Nanobody design against an Aha1-like domain protein

The target is an Activator of Hsp90 ATPase homologue 1/2-like C-terminal domain-containing protein, and the sequence used may be one domain of it. The binder is a 118-residue nanobody.

Target sequence: MTNTLNKSIYLKASKADVWAFLTDPDKLAMWFHKPKTALAQGDAYAMYGTTSGDKLMWGDIITATPHSYLEYTFTIAPMGDATSTVKWTLEDVAGGTRLSLVHEGLPAGEDAFVLTLALDKGWDGHFAQLRDALHGAD

Starting design: QVQLVESGGGLVQPGGSLRLSCAASGFPFRLGLMIWVRQAPGKGPEWIAYILGELGEFRDDSTKGRFTISRDNAKNTLYLQMTSLKPEDTALYYCARLLFSRRAVKYRGPGTQVTVSS

Predicted complex (target, then binder):
């Protein structure tokens, strides 16, 4: 049994701009964590804290279809050798881009709820920062 | 080997404050998922706060903002700052480290007793 997080936000930006914020190290560092190199299909990746420099998350880039779809596996320290999957979908809408997240394969059960809650709140915080970075601070 | 040892409990009057400590060793503390749990007499365990490395922290609404979780990575120590203590806060408090590899594993300490009484 696993848990899944689903979230969508709307961004006044092109799919190309949003894609850059999902894959480019300097743009990722503005709202999320910083990888050493741009995210590319088939690569192993790790992302580091922008203040601490600690390795915060890691995995493999499964699919990277420019401006459209990004899928990677996701592991953080409390998951040990287990992994989850993050799937990003970018869709054109009138006036901008709809960005959708599916984070699946999270451990389930009463004790695991703390991790699910932590990731749920964490994604909300990152989305607020992403919105600010693309729209300007308001 | 994972070890967690709590301290700082004791008898305190209603309205008082305590800071609980949890000394940790045997795992990468700064990246861990750590929680505080309390167990009152005749009740099941209740987790009340977590900290997940630098990724976030949360305190359960049942404490209504009276408890704050923090850590000192240099000392490998987790803290729970408790204020405005009430008799219903009387419980055994322990820290735990959660790991979710193939199955959930919970490493806990023996706990420190907090008693809030006139």
């Amino acid at each position: 049994m696993t848990n899944t997080l689903n979230k969508s936000i709307y961004l006044k930006a092109s799919k190309a701009d949003v894609w850059a914020f999902l894959t480019d190290p300097d743009k990722l560092a503005m709202w999320f964590h910083k990888p050493k190199t741009a995210l590319a299909q088939g690569d192993a990746y790790a992302m580091y804290g922008t203040t601490s420099g600690d390795k915060l998350m890691w995995g493999d880039i499964i699919t990277a279809t420019p401006h459209s779809y990004l899928e990677y596996t996701f592991t953080i320290a409390p998951m040990g050798d287990a992994t989850s999957t993050v799937k990003w979908t970018l869709e054109d809408v009138a006036g901008g881009t709809r960005l959708s997240l599916v984070h699946e394969g999270l451990p389930a059960g009463e004790d695991a709820f703390v991790l699910t809650l932590a990731l749920d709140k964490g994604w909300d915080g990152h989305f607020a920062q992403l919105r600010d970075a693309l729209h300007g601070a308001d | 080997q994972v070890q967690l040892v709590e301290s700082g409990g004791g008898l305190v009057q209603p309205g008082g404050s305590l800071r609980l400590s949890c000394a940790a060793s045997g795992f990468p503390f700064r990246l861990g998922l750590m929680i505080w749990v309390r167990q009152a007499p005749g009740k099941g365990p209740e987790w009340i706060a977590y900290i997940l490395g630098e990724l976030g922290e949360f305190r359960d609404d049942s404490t209504k903002g009276r408890f704050t979780i923090s850590r000192d990575n240099a000392k490998n120590t987790l803290y729970l700052q408790m204020t405005s203590l009430k008799p219903e806060d009387t419980a055994l408090y322990y820290c735990a480290r959660l790991l979710f590899s193939r199955r959930a594993v919970k490493y806990r300490g023996p706990g420190t007793q907090v008693t809030v009484s006139s």

The site on the target includes a largely nonpolar surface formed by Ile76 and Pro78 together with the helical residues Val114, Leu115, Leu117 and Ala118. Charge comes from Asp111 and Lys121 along the same helical stretch, and from Asp54 and Asp81 in loops.

Numbering runs sequentially along each chain, without an antibody scheme. All structures and outcomes here are computed rather than measured, and real binding may differ.

Candidate 1. Two swaps go into CDR2: Tyr50 to Val and Glu54 to Phe. Tyr50 rests on target Val114 and Ala118, while Glu54 hydrogen-bonds to target Ser52, touches target Leu56 and lies near the like charge of target Asp54. The predicted interface is likely worse than that of the starting sequence, which remains the working design. Phe54 meets target His33, Leu56 and Ile76, but Val50 reaches only Val114, and binder Leu55 and Leu98 lose their contacts. The lost packing may outweigh the new, though neither swap is tested alone.

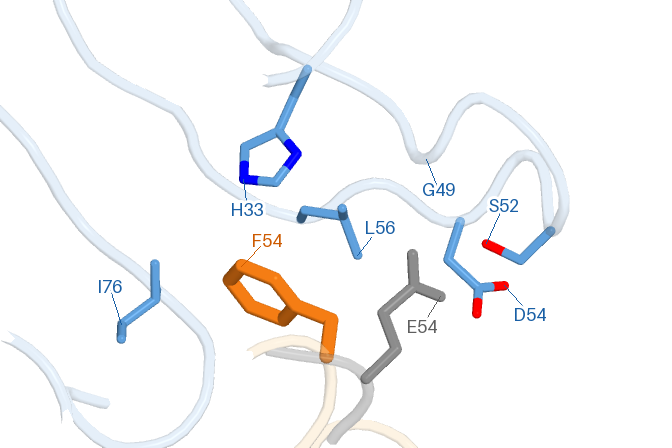
Glu54 to Phe near target His33, Ser52, Asp54, Leu56 and Ile76, with the old side chain gray, the new one orange and target residues blue. Dashes in these pictures mark polar contacts in a single prediction; the text counts only contacts that most of the models share.

Candidate 2. The swap is Phe100 to Val, in CDR3. Phe100 lies against target Pro107, Asp111, Ala112 and Leu115, and its backbone hydrogen-bonds to that of Pro78. When the swap is modeled, the complex is about as stable as before, and Phe stays. Val keeps the backbone bond and all the packing except on Asp111, which suggests that the ring is not essential. Small gains elsewhere may offset a lost hydrogen bond from binder Ser101 to target Asp81.

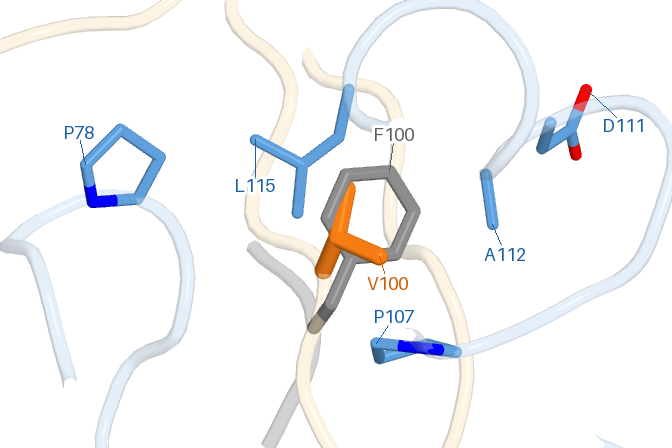
Phe100 to Val among target Pro78, Pro107, Asp111, Ala112 and Leu115.

Candidate 3. CDR3 takes Leu98 to Ile and Leu99 to Val. The leucines touch target Val114 and Pro78, respectively. Bearing these swaps, the binder is predicted to bind far less strongly, and both are dropped. The new side chains only graze the target, and binder Trp47 loses Val114. Both replacements branch close to the backbone and may lack the reach of leucine.

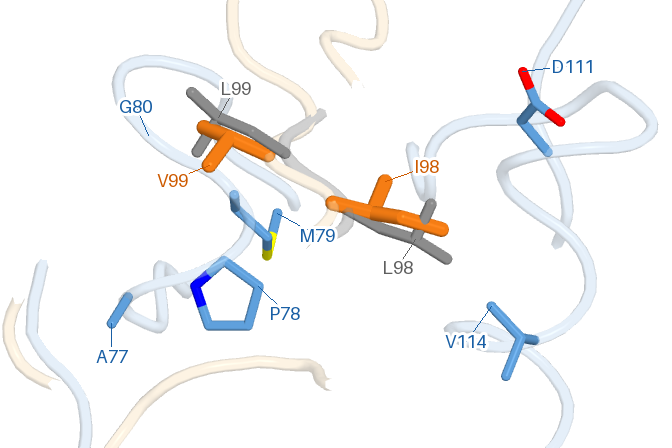
Leu98 to Ile and Leu99 to Val beside target Pro78, Gly80, Asp111 and Val114.

Candidate 4. Leu52 to Arg in CDR2 is paired with Phe100 to Leu. Leu52 sits on target Pro78, and Phe100 on the patch around target Ala112 and Leu115. With these in place, the binder appears in the prediction to fall far short of the working design, which stands. The model cannot place the binder reliably, so there are no new contacts to read. A charge forced against nonpolar Pro78 is one possible cause.

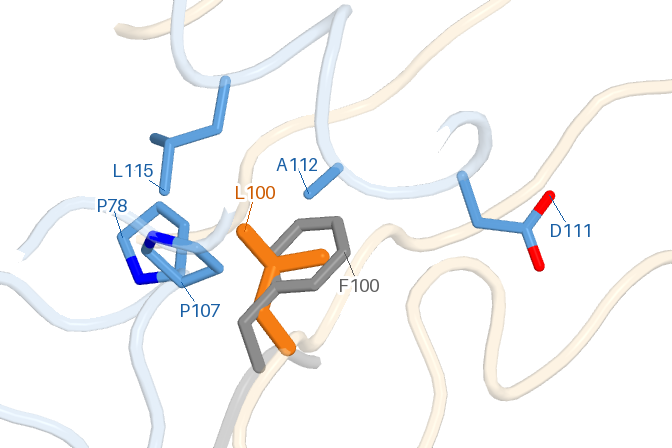
Phe100 to Leu with target Pro78, Pro107, Asp111, Ala112 and Leu115.

Candidate 5. The swaps are Leu33 to Tyr in CDR1 and Leu52 to Tyr. Both leucines touch target Pro78, and Leu33 also spans to Val114 and Leu115. The computed interface is likely far worse than that of the working design, so the leucines stay. No trustworthy arrangement of the complex emerges. Two bulky rings may be too much for the space around Pro78.

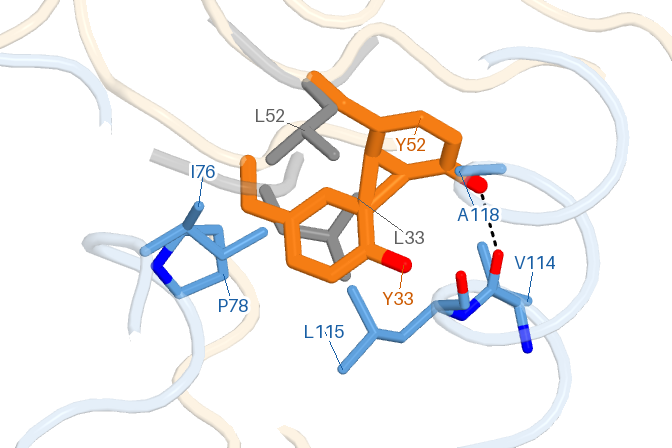
Leu33 to Tyr and Leu52 to Tyr with target Ile76, Pro78, Val114, Leu115 and Ala118.

Candidate 6. Gly32 to Ser in CDR1 comes with Leu55 to Val in CDR2. Gly32 has no consistent partner, and Leu55 touches target Ile76. When the pair is modeled, the complex is stabilized, and this becomes the working design. Ser32 makes no consistent contact either, but CDR2 now engages target Lys121 through packing by Val55 and Glu57 and a hydrogen bond from the Gly56 backbone. Binder Leu52 gains target Ala118, while binder Glu54 leaves target Ser52, Asp54 and Leu56. The new hold on Lys121 and reduced charge repulsion plausibly explain the gain, which cannot be assigned to either swap.

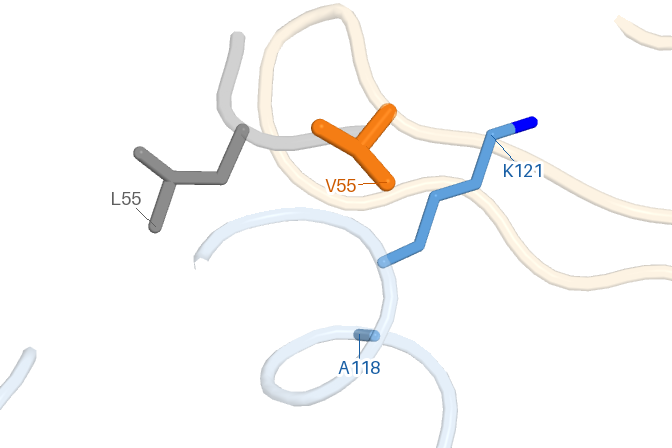
Leu55 to Val near target Ala118 and Lys121, with the old binder superimposed on the new pose.

Candidate 7. The swap is Ile35 to Met in CDR1, where Ile now only brushes target Val114. Bearing Met, the binder is expected to bind with about the same strength, and Ile is retained. Met35 settles against Val114, and binder Phe100 adds a backbone bond to target Gly80, but binder Leu98 loses Val114. Gains and losses may simply cancel.

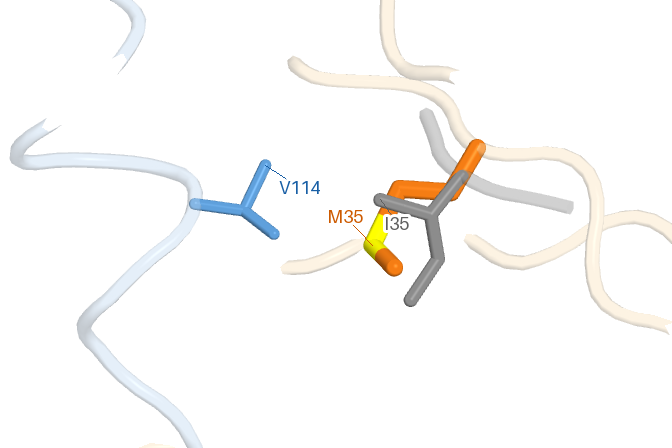
Ile35 to Met beside target Val114.

Candidate 8. Leu52 to Glu changes a side chain that lies against target Pro78 and Ala118. With Glu in place, the modeled binder appears to underperform the working design by a wide margin, and the swap is discarded. Glu52 hardly reaches either residue, although binder Glu57 gains a salt bridge to target Lys121. This nonpolar patch probably offers a carboxylate nothing in exchange for the water it must shed.

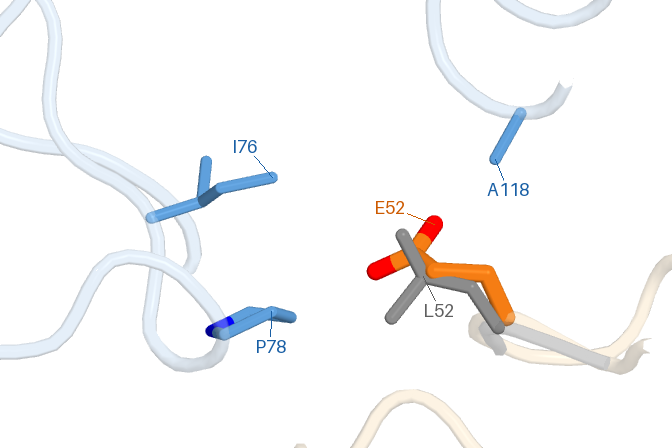
Leu52 to Glu near target Ile76, Pro78 and Ala118.

Candidate 9. Gly56 to Tyr is combined with Phe100 to Leu. The Gly56 backbone bonds to target Lys121, and Phe100 covers target Pro107, Asp111, Ala112 and Leu115. The predicted interface is likely far worse than that of the working design, and neither swap is kept. Tyr56 loses the bond and merely skims target His33 and His126. Binder Val55 also leaves Lys121, and binder Ser101 loses its bond to target Asp81. Leu100 keeps the same contacts as the tolerated Val100, so disruption around Lys121 seems the likelier cause, though this is not isolated.

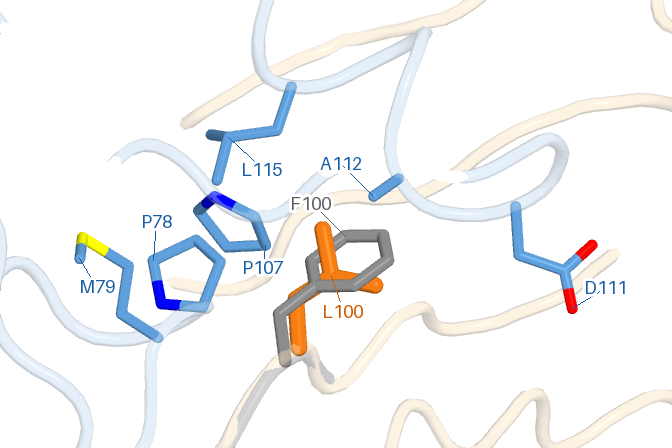
Phe100 to Leu among target Pro78, Met79, Pro107, Asp111, Ala112 and Leu115.

Candidate 10. Ile35 to Val shortens a side chain in light contact with target Val114. When it is modeled, the stability of the complex is essentially unaffected, and Ile stays. Val35 rests on Val114, while binder Glu57 slips off target Lys121. With Ile, Met and Val faring alike, the position seems tolerant of nonpolar shape.

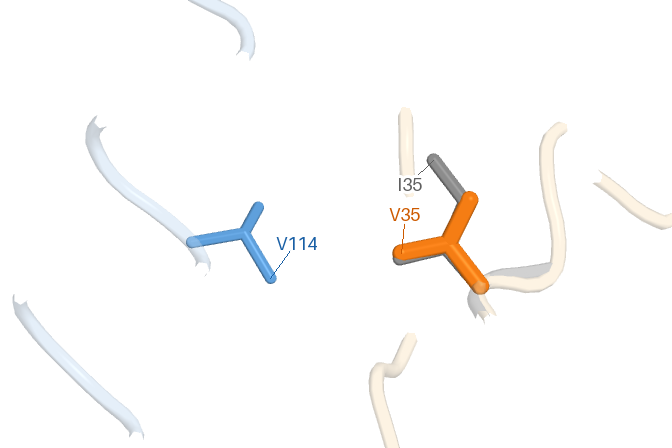
Ile35 to Val beside target Val114.

Candidate 11. The swap is Tyr50 to Asp. In the working design, Tyr50 lies across target Val114, Leu117 and Ala118 and hydrogen-bonds to the Leu117 backbone. Bearing Asp, the binder is predicted to bind much more weakly, so Tyr remains. Asp50 keeps only Val114, and binder Leu33, Trp47 and Gly56 lose target Leu115, Leu117 and Lys121, respectively. A short, charged side chain probably cannot cover this helix face or hold its neighbors in position.

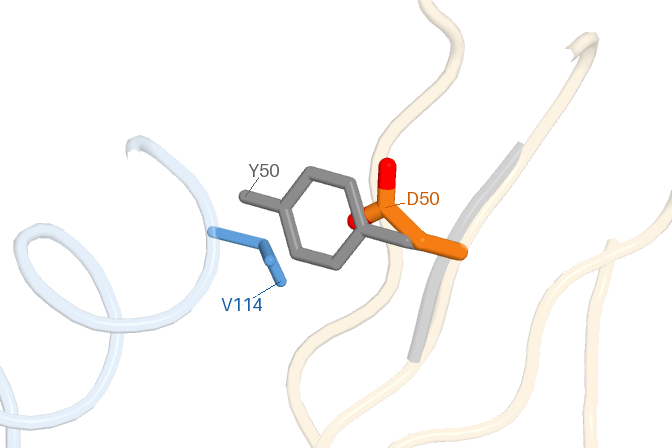
Tyr50 to Asp near target Val114, with the old binder superimposed on the new pose.

Candidate 12. The swaps are Leu33 to Ile and Leu98 to Ile. Both leucines touch target Val114, and Leu33 also meets Pro78 and Leu115. With the isoleucines in place, the binder appears in the model to trail the working design by far, and they are dropped. Neither packs against Val114, and binder Leu52 loses target Pro78. Since the isomers match in size, the position of the branch probably matters at one or both sites.

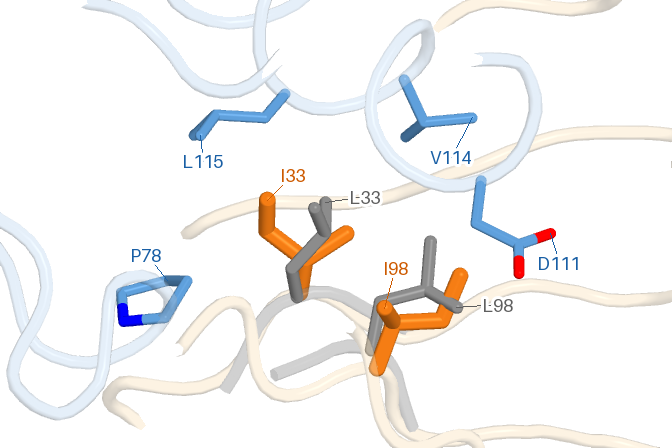
Leu33 to Ile and Leu98 to Ile with target Pro78, Asp111, Val114 and Leu115.

Candidate 13. Arg30 to Tyr, in CDR1, replaces a residue that forms a salt bridge with target Asp54. The computed interface is likely worse than that of the working design, and Arg stays. Tyr30 leans on Asp54, while binder Leu31 loses touch with it. A neutral ring seems a poor substitute for the charge pair.

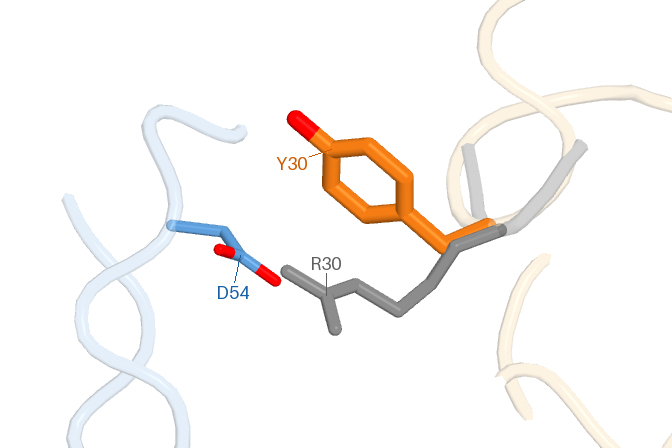
Arg30 to Tyr beside target Asp54.

Candidate 14. Lys106 to Arg, in CDR3, replaces a residue that forms a salt bridge with target Asp111. When it is modeled, the complex is stabilized, and Arg106 joins the working design. The same bridge persists and no contact is added. The broad guanidinium group may pair better with the carboxylate, but the contacts alone do not explain the gain.

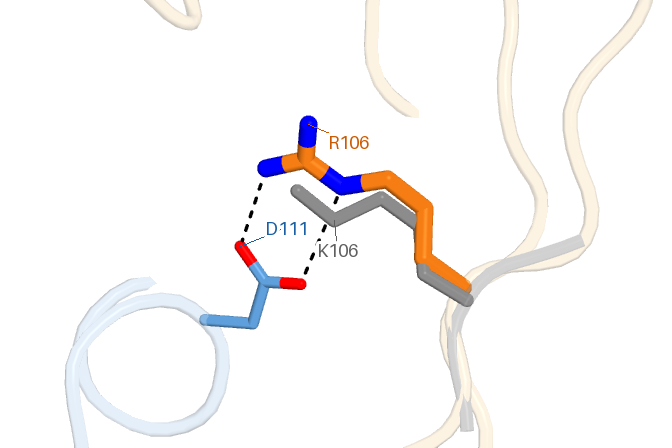
Lys106 to Arg beside target Asp111.

Candidate 15. Gly56 to His comes with Arg103 to Gly in CDR3. Gly56 bonds to target Lys121 through its backbone, and Arg103 has no lasting target contact. Bearing both swaps, the binder is predicted to bind more strongly, and both are kept. His56 preserves the backbone bond that Tyr56 lost, Gly103 has no regular partner, and binder Val55 gains target Ala118. That extra packing may help, but the share of each swap is unknown.

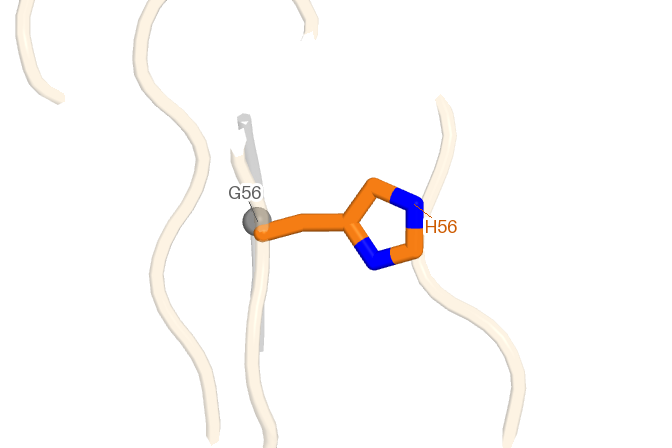
Gly56 to His, with no target residue near enough to be drawn.

Candidate 15 is the best design overall, carrying Gly32 to Ser, Leu55 to Val, Gly56 to His, Arg103 to Gly and Lys106 to Arg. It is predicted to be far better than the start, and its interface is modeled with confidence.

Final design: QVQLVESGGGLVQPGGSLRLSCAASGFPFRLSLMIWVRQAPGKGPEWIAYILGEVHEFRDDSTKGRFTISRDNAKNTLYLQMTSLKPEDTALYYCARLLFSRGAVRYRGPGTQVTVSS

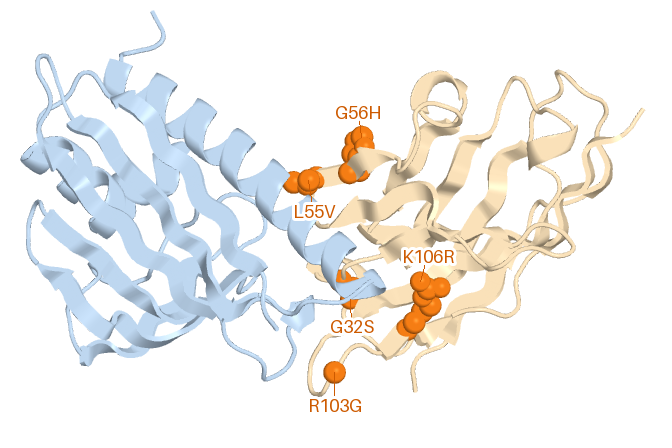
The final complex, with the target pale blue, the binder pale orange and side chains that differ from the start as orange spheres.

For this target, the predictions favor a nonpolar core over target Pro78 and the helix face from Val114 to Ala118. The binder supplies it with Trp47, Tyr50 and leucines at 33, 52, 98 and 99. Binder position 35 accepts Ile, Met or Val, and position 100 accepts Phe or Val, both keeping the backbone bond to target Pro78.

Around that core, the favored binder pairs Arg30 with target Asp54 and Arg106 with target Asp111, and holds target Lys121 with Val55, Glu57 and the backbone of residue 56. The predictions argue against acidic side chains at binder positions 50 and 52, and against losing the charge at 30. On the evidence of paired swaps only, they also disfavor Tyr at 56 and replacing the core leucines with Ile, Val, Tyr or Arg.